Engineer: The target is the bacterial Fe-S metabolism protein SufE: MNKLEEIIETFQDLDNESRLQLLIDFAEKLPPIPEAYCTLVQKQAHRVHECQTSVSLWVNVVNGKVQIYADVPRESPTVRGFIALLIKAFTGASPIEIDKAPTDILNRTGLASSLGMMRLQGLSAVYRRIKDETRRASFLNSRN

The starting minibinder is: PPPTEADVRALLRRLFVALDDDVDRQRRLYDAAQAIAERVPISPGTRRLLERERRRLEREERAARRRAAQ

Structure prediction before any mutation:
Amino acid sequence: MNKLEEIIETFQDLDNESRLQLLIDFAEKLPPIPEAYCTLVQKQAHRVHECQTSVSLWVNVVNGKVQIYADVPRESPTVRGFIALLIKAFTGASPIEIDKAPTDILNRTGLASSLGMMRLQGLSAVYRRIKDETRRASFLNSRN
Amino acid sequence: PPPTEADVRALLRRLFVALDDDVDRQRRLYDAAQAIAERVPISPGTRRLLERERRRLEREERAARRRAAQ
């Protein structure tokens, strides 16, 4: 069973309060970004502008496996937690697996009813950016 | 104070967050959650979570035994 589907099923079995608490708990698991990404220039170049939270996102494909890093303020634990879950689900996955992942995961997790519109729009944008950057990175590697 | 369903769910959240940790730590968290669940009323959703985590943990334990046997 793939990691994303297990995460979705876990969320589906929780009530709204528990869903939000799970995101908060998972925020502590967001991996640190590599030192090379810590500069203002890097963070601005990789900013997810559709997201009001200051999210910067790096997506690479290395040896056919996806590698994801994100910089997210500690003051935004639900955003941090959701992105940490996405990284857990997708790190080491193939680009094909990420491309096939459902587009409506915020609805499938039940988080759409627990989050405000701005937060929902921002997280949806981050999810779309991961899929788009994975496709772009995979294409560039196949052309070389 | 005596444990409740909320304590079971809290342990299961800790277990879910600990999926990258060693299998022995995961087993201890699961066993603690199950022990409470045997003594207190729990909802159908919490029962489904317990069963899902049990199956996942048993898969991880089998995989760990296979690695140790190599």
């Amino acid at each position: 069973m793939n990691k994303l589907e297990e995460i979705i099923e876990t969320f589906q079995d929780l009530d709204n309060e528990s869903r939000l608490q799970l995101l908060i708990d998972f925020a502590e698991k967001l991996p640190p970004i590599p030192e090379a990404y810590c500069t203002l220039v890097q963070k601005q170049a990789h900013r997810v502008h559709e997201c009001q939270t200051s999210v910067s996102l790096w997506v690479n494909v290395v040896n056919g496996k996806v590698q994801i890093y994100a910089d997210v303020p500690r003051e935004s634990p639900t955003v941090r937690g959701f992105i940490a879950l996405l990284i857990k689900a997708f790190t080491g996955a193939s680009p094909i697996e990420i491309d096939k992942a459902p587009t409506d995961i915020l609805n499938r997790t039940g988080l759409a009813s627990s989050l405000g519109m701005m937060r929902l729009q921002g997280l949806s944008a981050v999810y779309r950016r991961i899929k788009d950057e994975t496709r772009r990175a995979s294409f560039l590697n196949s052309r070389n | 104070p005596p444990p409740t369903e909320a304590d079971v769910r809290a342990l299961l959240r800790r277990l879910f967050v600990a999926l990258d940790d060693d299998v022995d730590r995961q087993r201890r968290l699961y066993d603690a959650a199950q022990a409470i669940a045997e003594r207190v009323p729990i909802s159908p959703g919490t029962r489904r979570l317990l069963e899902r985590e049990r199956r996942r943990l048993e898969r991880e334990e089998r995989a760990a035994r296979r690695r140790a046997a190599q």

Analyst: All structures and binding effects here are computed predictions, and none has been tested by experiment.

Engineer: What does Arg52Phe do? The binder's Arg52, in helix 3, forms salt bridges with the target's Glu9 and Asp13.

Analyst: It ranks far lower than the starting design, our baseline. No reliable pose emerges, but losing a positive charge beside those acidic residues is the likely cost.

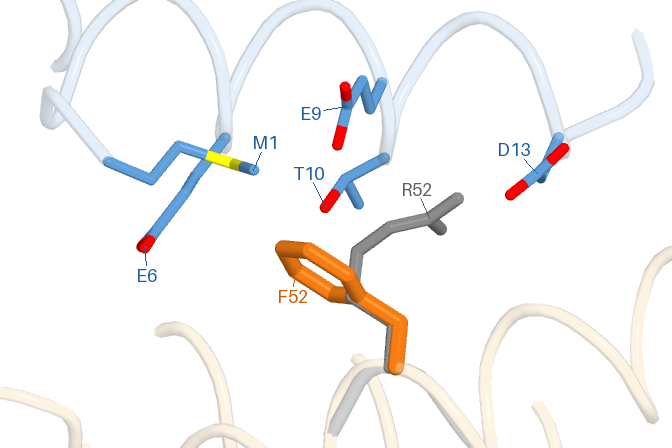
Arg52Phe laid onto the earlier pose near target Glu9 and Asp13, with the old side chain gray, the new one orange and target residues blue. Dashes in these pictures mark polar contacts in a single prediction; the text follows the consensus of the predictions, so the two can differ.

Engineer: And Val17Ala, in helix 1? The valine rests against target Asp25, Phe26 and Lys29.

Analyst: Predicted affinity is about the same, so the baseline stays. Alanine reaches only Phe26, which suggests the other side-chain contacts are dispensable.

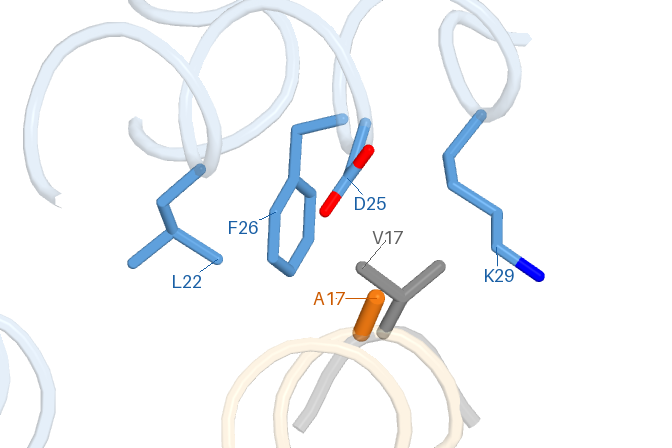
Val17Ala beside target Asp25, Phe26 and Lys29.

Engineer: Binder Leu49, in helix 3, touches target Thr10, Asp13 and Leu14. How does Leu49Ile fare?

Analyst: It is predicted to strengthen binding and becomes the baseline. Isoleucine touches the same residues, while binder Phe16 loses target Ile7, so the contacts don't explain the gain.

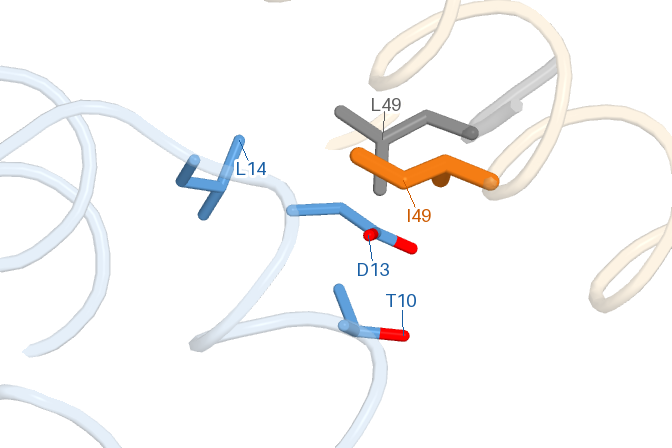
Leu49Ile beside target Thr10, Asp13 and Leu14.

Engineer: What about Arg48Lys next door? That arginine lies against target Asp13 and forms a salt bridge with it.

Analyst: The mutant ranks far lower and is dropped. Lysine keeps the charge, and without a dependable pose the cause is unclear.

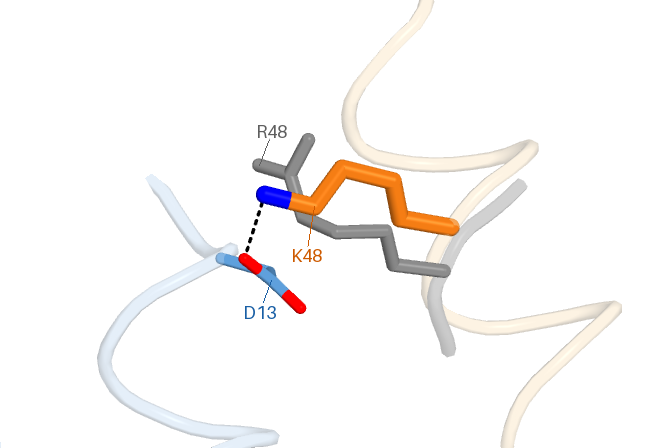
Arg48Lys beside target Asp13.

Engineer: In helix 1, binder Phe16 now contacts target Thr10 and Leu22. What happens with Phe16Val?

Analyst: Predicted affinity is much higher, and this becomes the baseline. Valine sits against target Leu22 and Phe26, and binder Leu19 gains target Ile7. A smaller hydrophobic side chain may let the helix settle better onto this nonpolar patch.

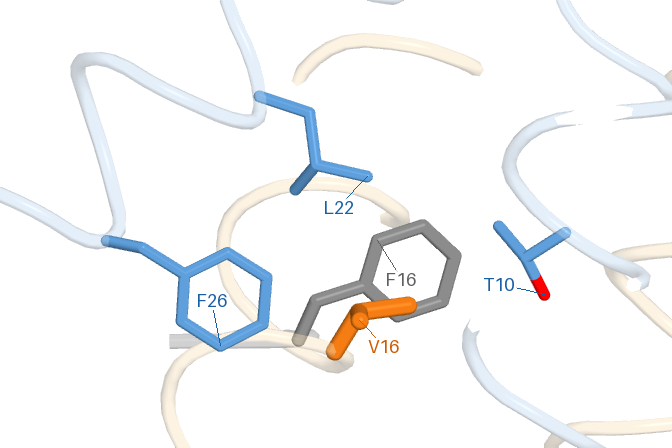
Phe16Val beside target Thr10, Leu22 and Phe26.

Engineer: And Val17Phe? Besides touching target Asp25, Phe26 and Lys29, the valine hydrogen-bonds through its backbone to target Lys88.

Analyst: It is predicted to destabilize the complex greatly, so valine stays. The ring meets target Ile7, Thr10, Phe26, Leu85 and Lys88, but binder Val16, Leu19 and Asp20 lose their respective contacts with target Phe26, Ile7 and Lys88. Its bulk probably displaces these neighbors.

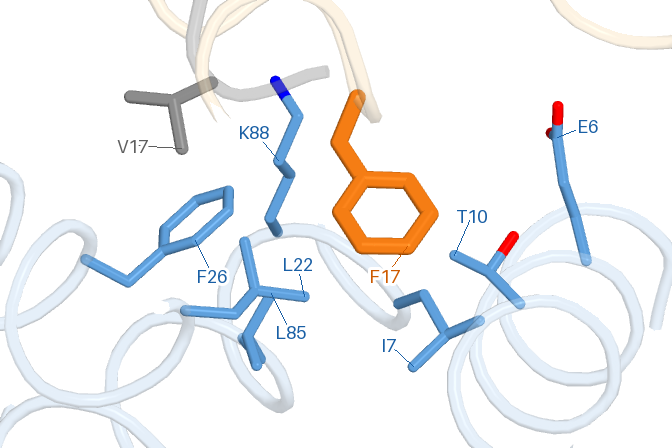
Val17Phe, with the old binder laid onto the new pose, near target Ile7, Thr10, Phe26, Leu85 and Lys88.

Engineer: How about Leu19Asp/Gln26Met? Binder Leu19, in a loop, touches target Ile7 and Lys88, while binder Gln26, in helix 2, has no consistent partner on the target.

Analyst: The pair ranks higher, and both changes join the baseline. Binder Asp19 and Asp20 gain salt bridges to target Lys29 and Lys3, respectively. The backbone hydrogen bond to target Lys88 passes from binder Val17 to Ala18, though binder Arg56 also brings a like charge near that lysine. An acidic loop plausibly suits these lysines, but neither change can be credited alone.

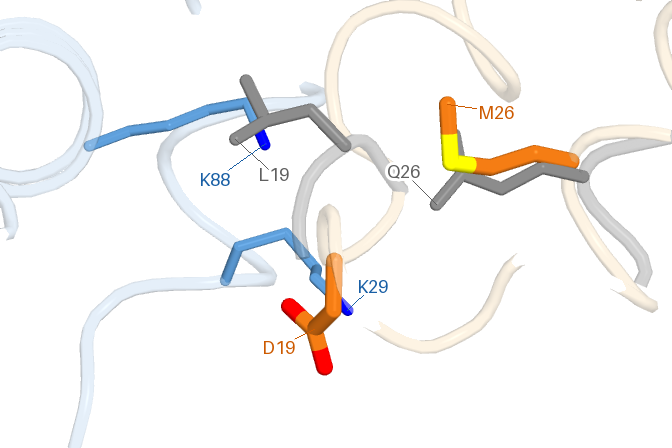
Leu19Asp/Gln26Met, with the old binder laid onto the new pose, showing target Lys29 and Lys88.

Engineer: Binder Arg13, in helix 1, leans on target Gln21 and Leu22 and pairs with Asp25. What does Arg13Tyr do?

Analyst: The ranking hardly moves, and arginine stays. Tyrosine contacts those residues plus target Leu14, while binder Arg9 gains contact with Leu14 and a hydrogen bond to target Ser18. These may offset the lost salt bridge.

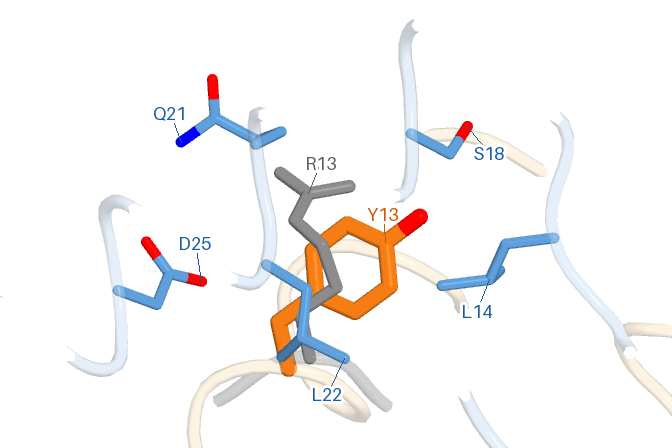
Arg13Tyr among target Leu14, Ser18, Gln21, Leu22 and Asp25.

Engineer: And Arg9His, in the same helix? The arginine only grazes target Leu14 and Ser18.

Analyst: Predicted binding is essentially unchanged, as is the baseline. Histidine brushes the same residues, so this position seems peripheral.

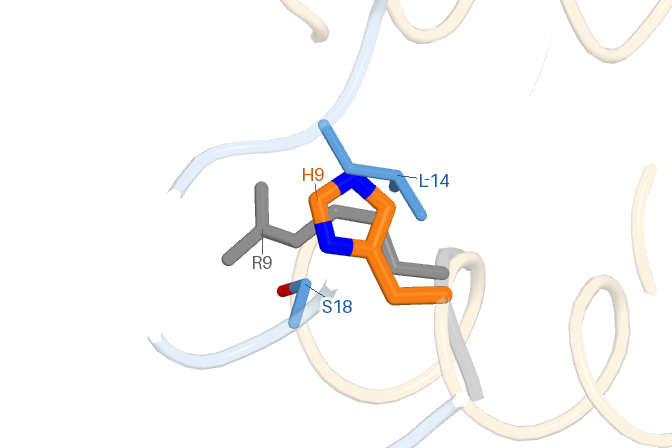
Arg9His near target Leu14 and Ser18.

Engineer: What does Arg48Lys do on the current baseline, where the arginine still pairs with target Asp13?

Analyst: This time it ranks about level, and it isn't adopted. Lysine touches Asp13 without the salt bridge. The earlier penalty may depend on the rest of the binder, so that bridge can't be called essential.

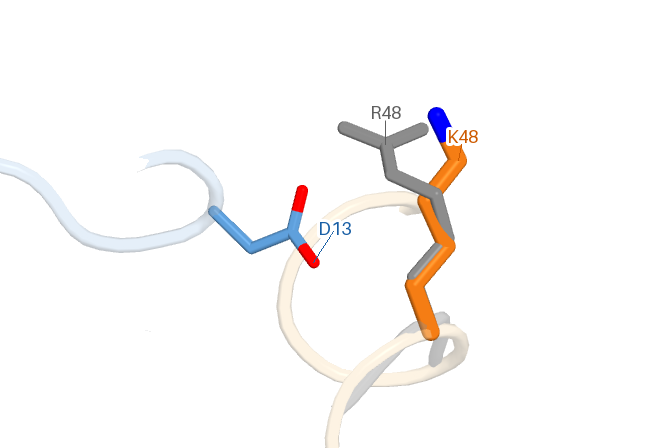
Arg48Lys next to target Asp13.

Engineer: Binder Asp19 has its salt bridge to target Lys29. How does Asp19Glu compare?

Analyst: Predicted affinity is similar, and aspartate stays. The longer glutamate only skims target Lys29 and Lys88, suggesting that the bridge contributes little.

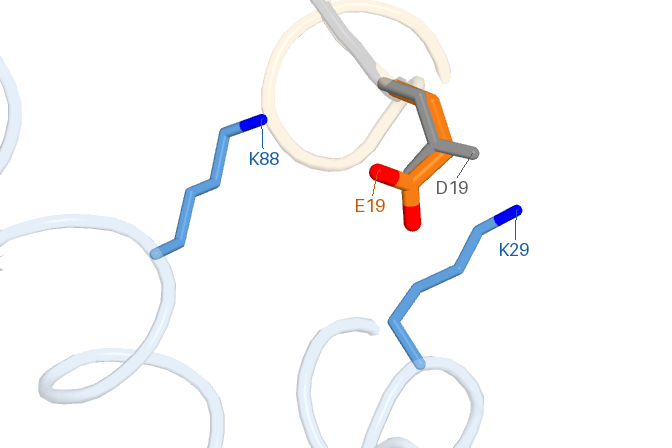
Asp19Glu near target Lys29 and Lys88.

Engineer: What about Arg9Lys/Asp19Asn? The arginine lightly touches target Leu14 and Ser18, and the aspartate pairs with target Lys29.

Analyst: The mutant ranks alongside the baseline and isn't kept. Binder Lys9 forms a salt bridge with target Asp15, while the asparagine scarcely reaches Lys29. The effects could cancel, or both could be small.

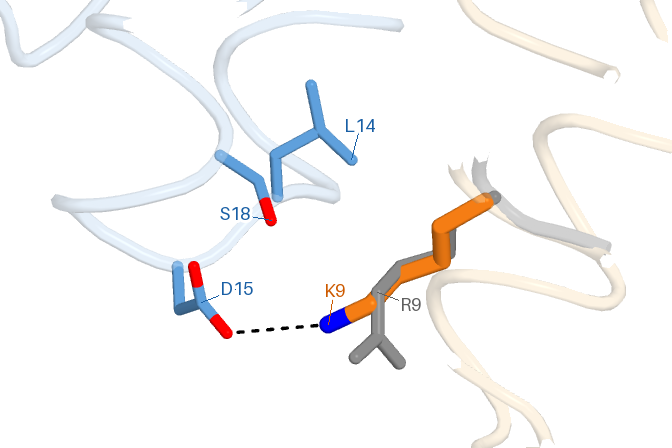
Arg9Lys near target Leu14, Asp15 and Ser18.

Engineer: And Asp19Asn alone, replacing that same partner of target Lys29?

Analyst: Again there is no clear shift in predicted binding, and the baseline holds. Asparagine makes only glancing contact with target Lys29 and Lys88. Since it is tolerated alone, both changes in the previous mutant probably matter little.

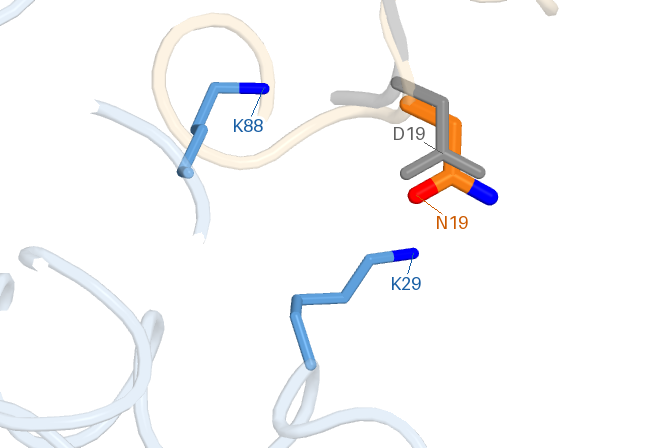
Asp19Asn near target Lys29 and Lys88.

Engineer: Binder Arg52 now lies against target Glu6 and Glu9, forms salt bridges with Glu9 and Asp13, and hydrogen-bonds to Thr10. What comes of Arg52Glu?

Analyst: It is predicted to weaken binding sharply, so arginine stays. The pose is uncertain, but this acidic patch would likely repel glutamate. Together with the phenylalanine mutant, that points to a need for positive charge here.

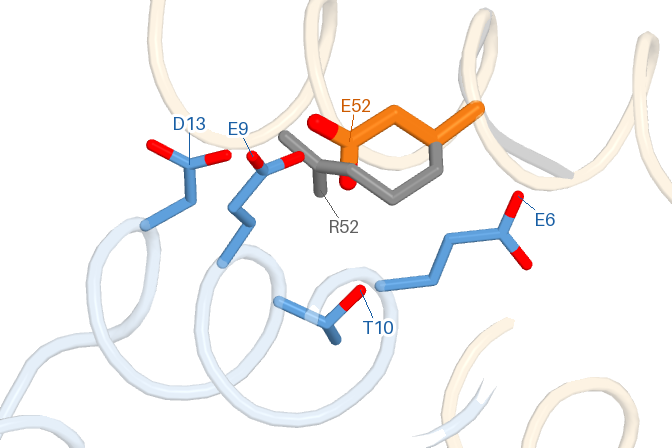
Arg52Glu laid onto the earlier pose near target Glu6, Glu9, Thr10 and Asp13.

Engineer: And Glu58Arg, further along helix 3? The glutamate makes no lasting contact with the target.

Analyst: It ranks about the same and isn't carried forward. Arginine finds no steady partner either, which is presumably why this charge reversal is tolerated.

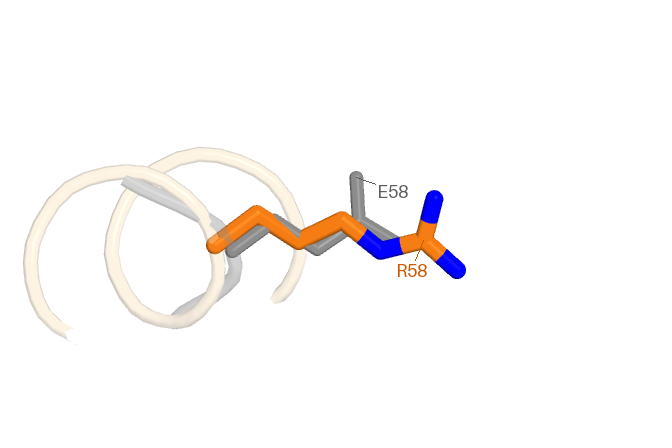
Glu58Arg, with no target residue close enough to be drawn.

Engineer: What does Val17Glu do, given the valine's contacts with target Asp25, Phe26 and Lys29?

Analyst: Predicted affinity is far lower, and the baseline stands. Glutamate touches Phe26 and forms a salt bridge with Lys29, but binder Arg25 also comes near that lysine's like charge. Partly burying a carboxylate against an aromatic ring may cost more than the bridge returns.

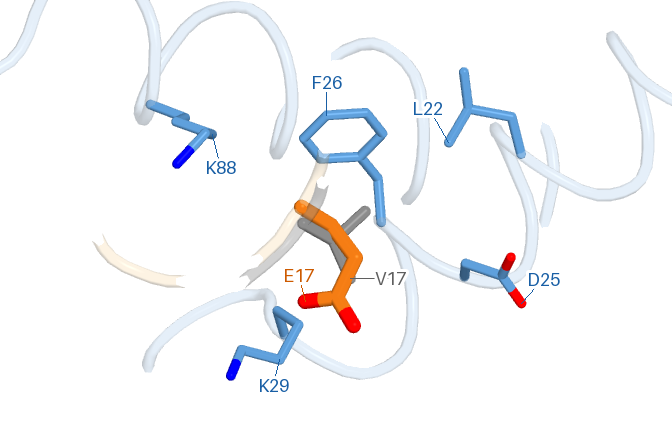
Val17Glu beside target Asp25, Phe26 and Lys29.

Engineer: How about Asp19Pro/Ile49Val? The aspartate pairs with target Lys29, and the isoleucine covers target Thr10, Asp13 and Leu14.

Analyst: The pair is predicted neither to stabilize nor to destabilize the complex appreciably, and isn't adopted. Proline just brushes target Lys88, valine retains only Thr10, and binder Arg25 approaches target Lys29. The contacts don't explain why the ranking holds.

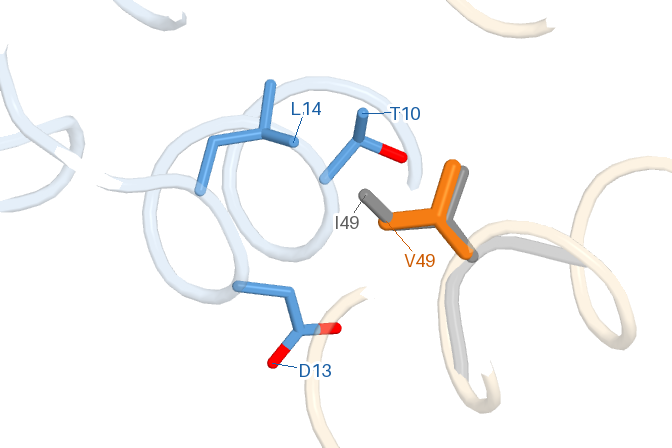
Ile49Val beside target Thr10, Asp13 and Leu14.

Engineer: And Val17Met, at the valine facing target Asp25, Phe26 and Lys29?

Analyst: That mutant ranks much lower, so valine remains. Methionine contacts target Leu22, Asp25 and Phe26, while binder Val16 loses Leu22. The longer side chain seems to crowd out its neighbor.

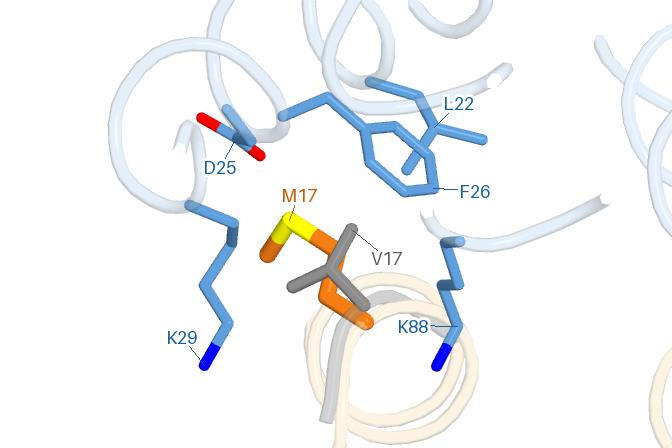
Val17Met beside target Leu22, Asp25, Phe26 and Lys29.

Engineer: Which design is best overall?

Analyst: The one carrying Phe16Val/Leu19Asp/Gln26Met/Leu49Ile, which ranks far higher than the start and has a confidently predicted interface. Its sequence is: PPPTEADVRALLRRLVVADDDDVDRMRRLYDAAQAIAERVPISPGTRRILERERRRLEREERAARRRAAQ

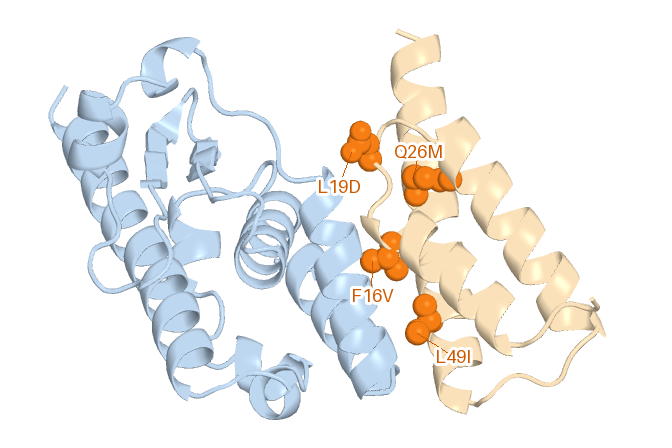
The whole final complex, with the target pale blue, the binder pale orange and the side chains that differ from the start as orange spheres.

Engineer: So what does this target want from a binder?

Analyst: The predictions favor compact hydrophobic side chains at binder positions 16 and 17, against the target's patch around Leu22 and Phe26. Valine suits both, and alanine is tolerated at 17. Nearby, position 13 accepts arginine or tyrosine.

On helix 3, they favor arginine at 52, facing target Glu9 and Asp13, and isoleucine over leucine at 49. Arginine is the safer choice at 48. Binder Arg59 pairs with target Glu6, though no mutant tests its importance.

In the binder's loop, the best design pairs Asp20 with target Lys3 and Lys88, and the Ala18 backbone with Lys88. Position 19 accepts aspartate, glutamate or asparagine, and the changes at 9 and 58 make little difference.

The predictions argue against phenylalanine at 16, bulky, long or acidic side chains at 17, and removing or reversing the charge at 52.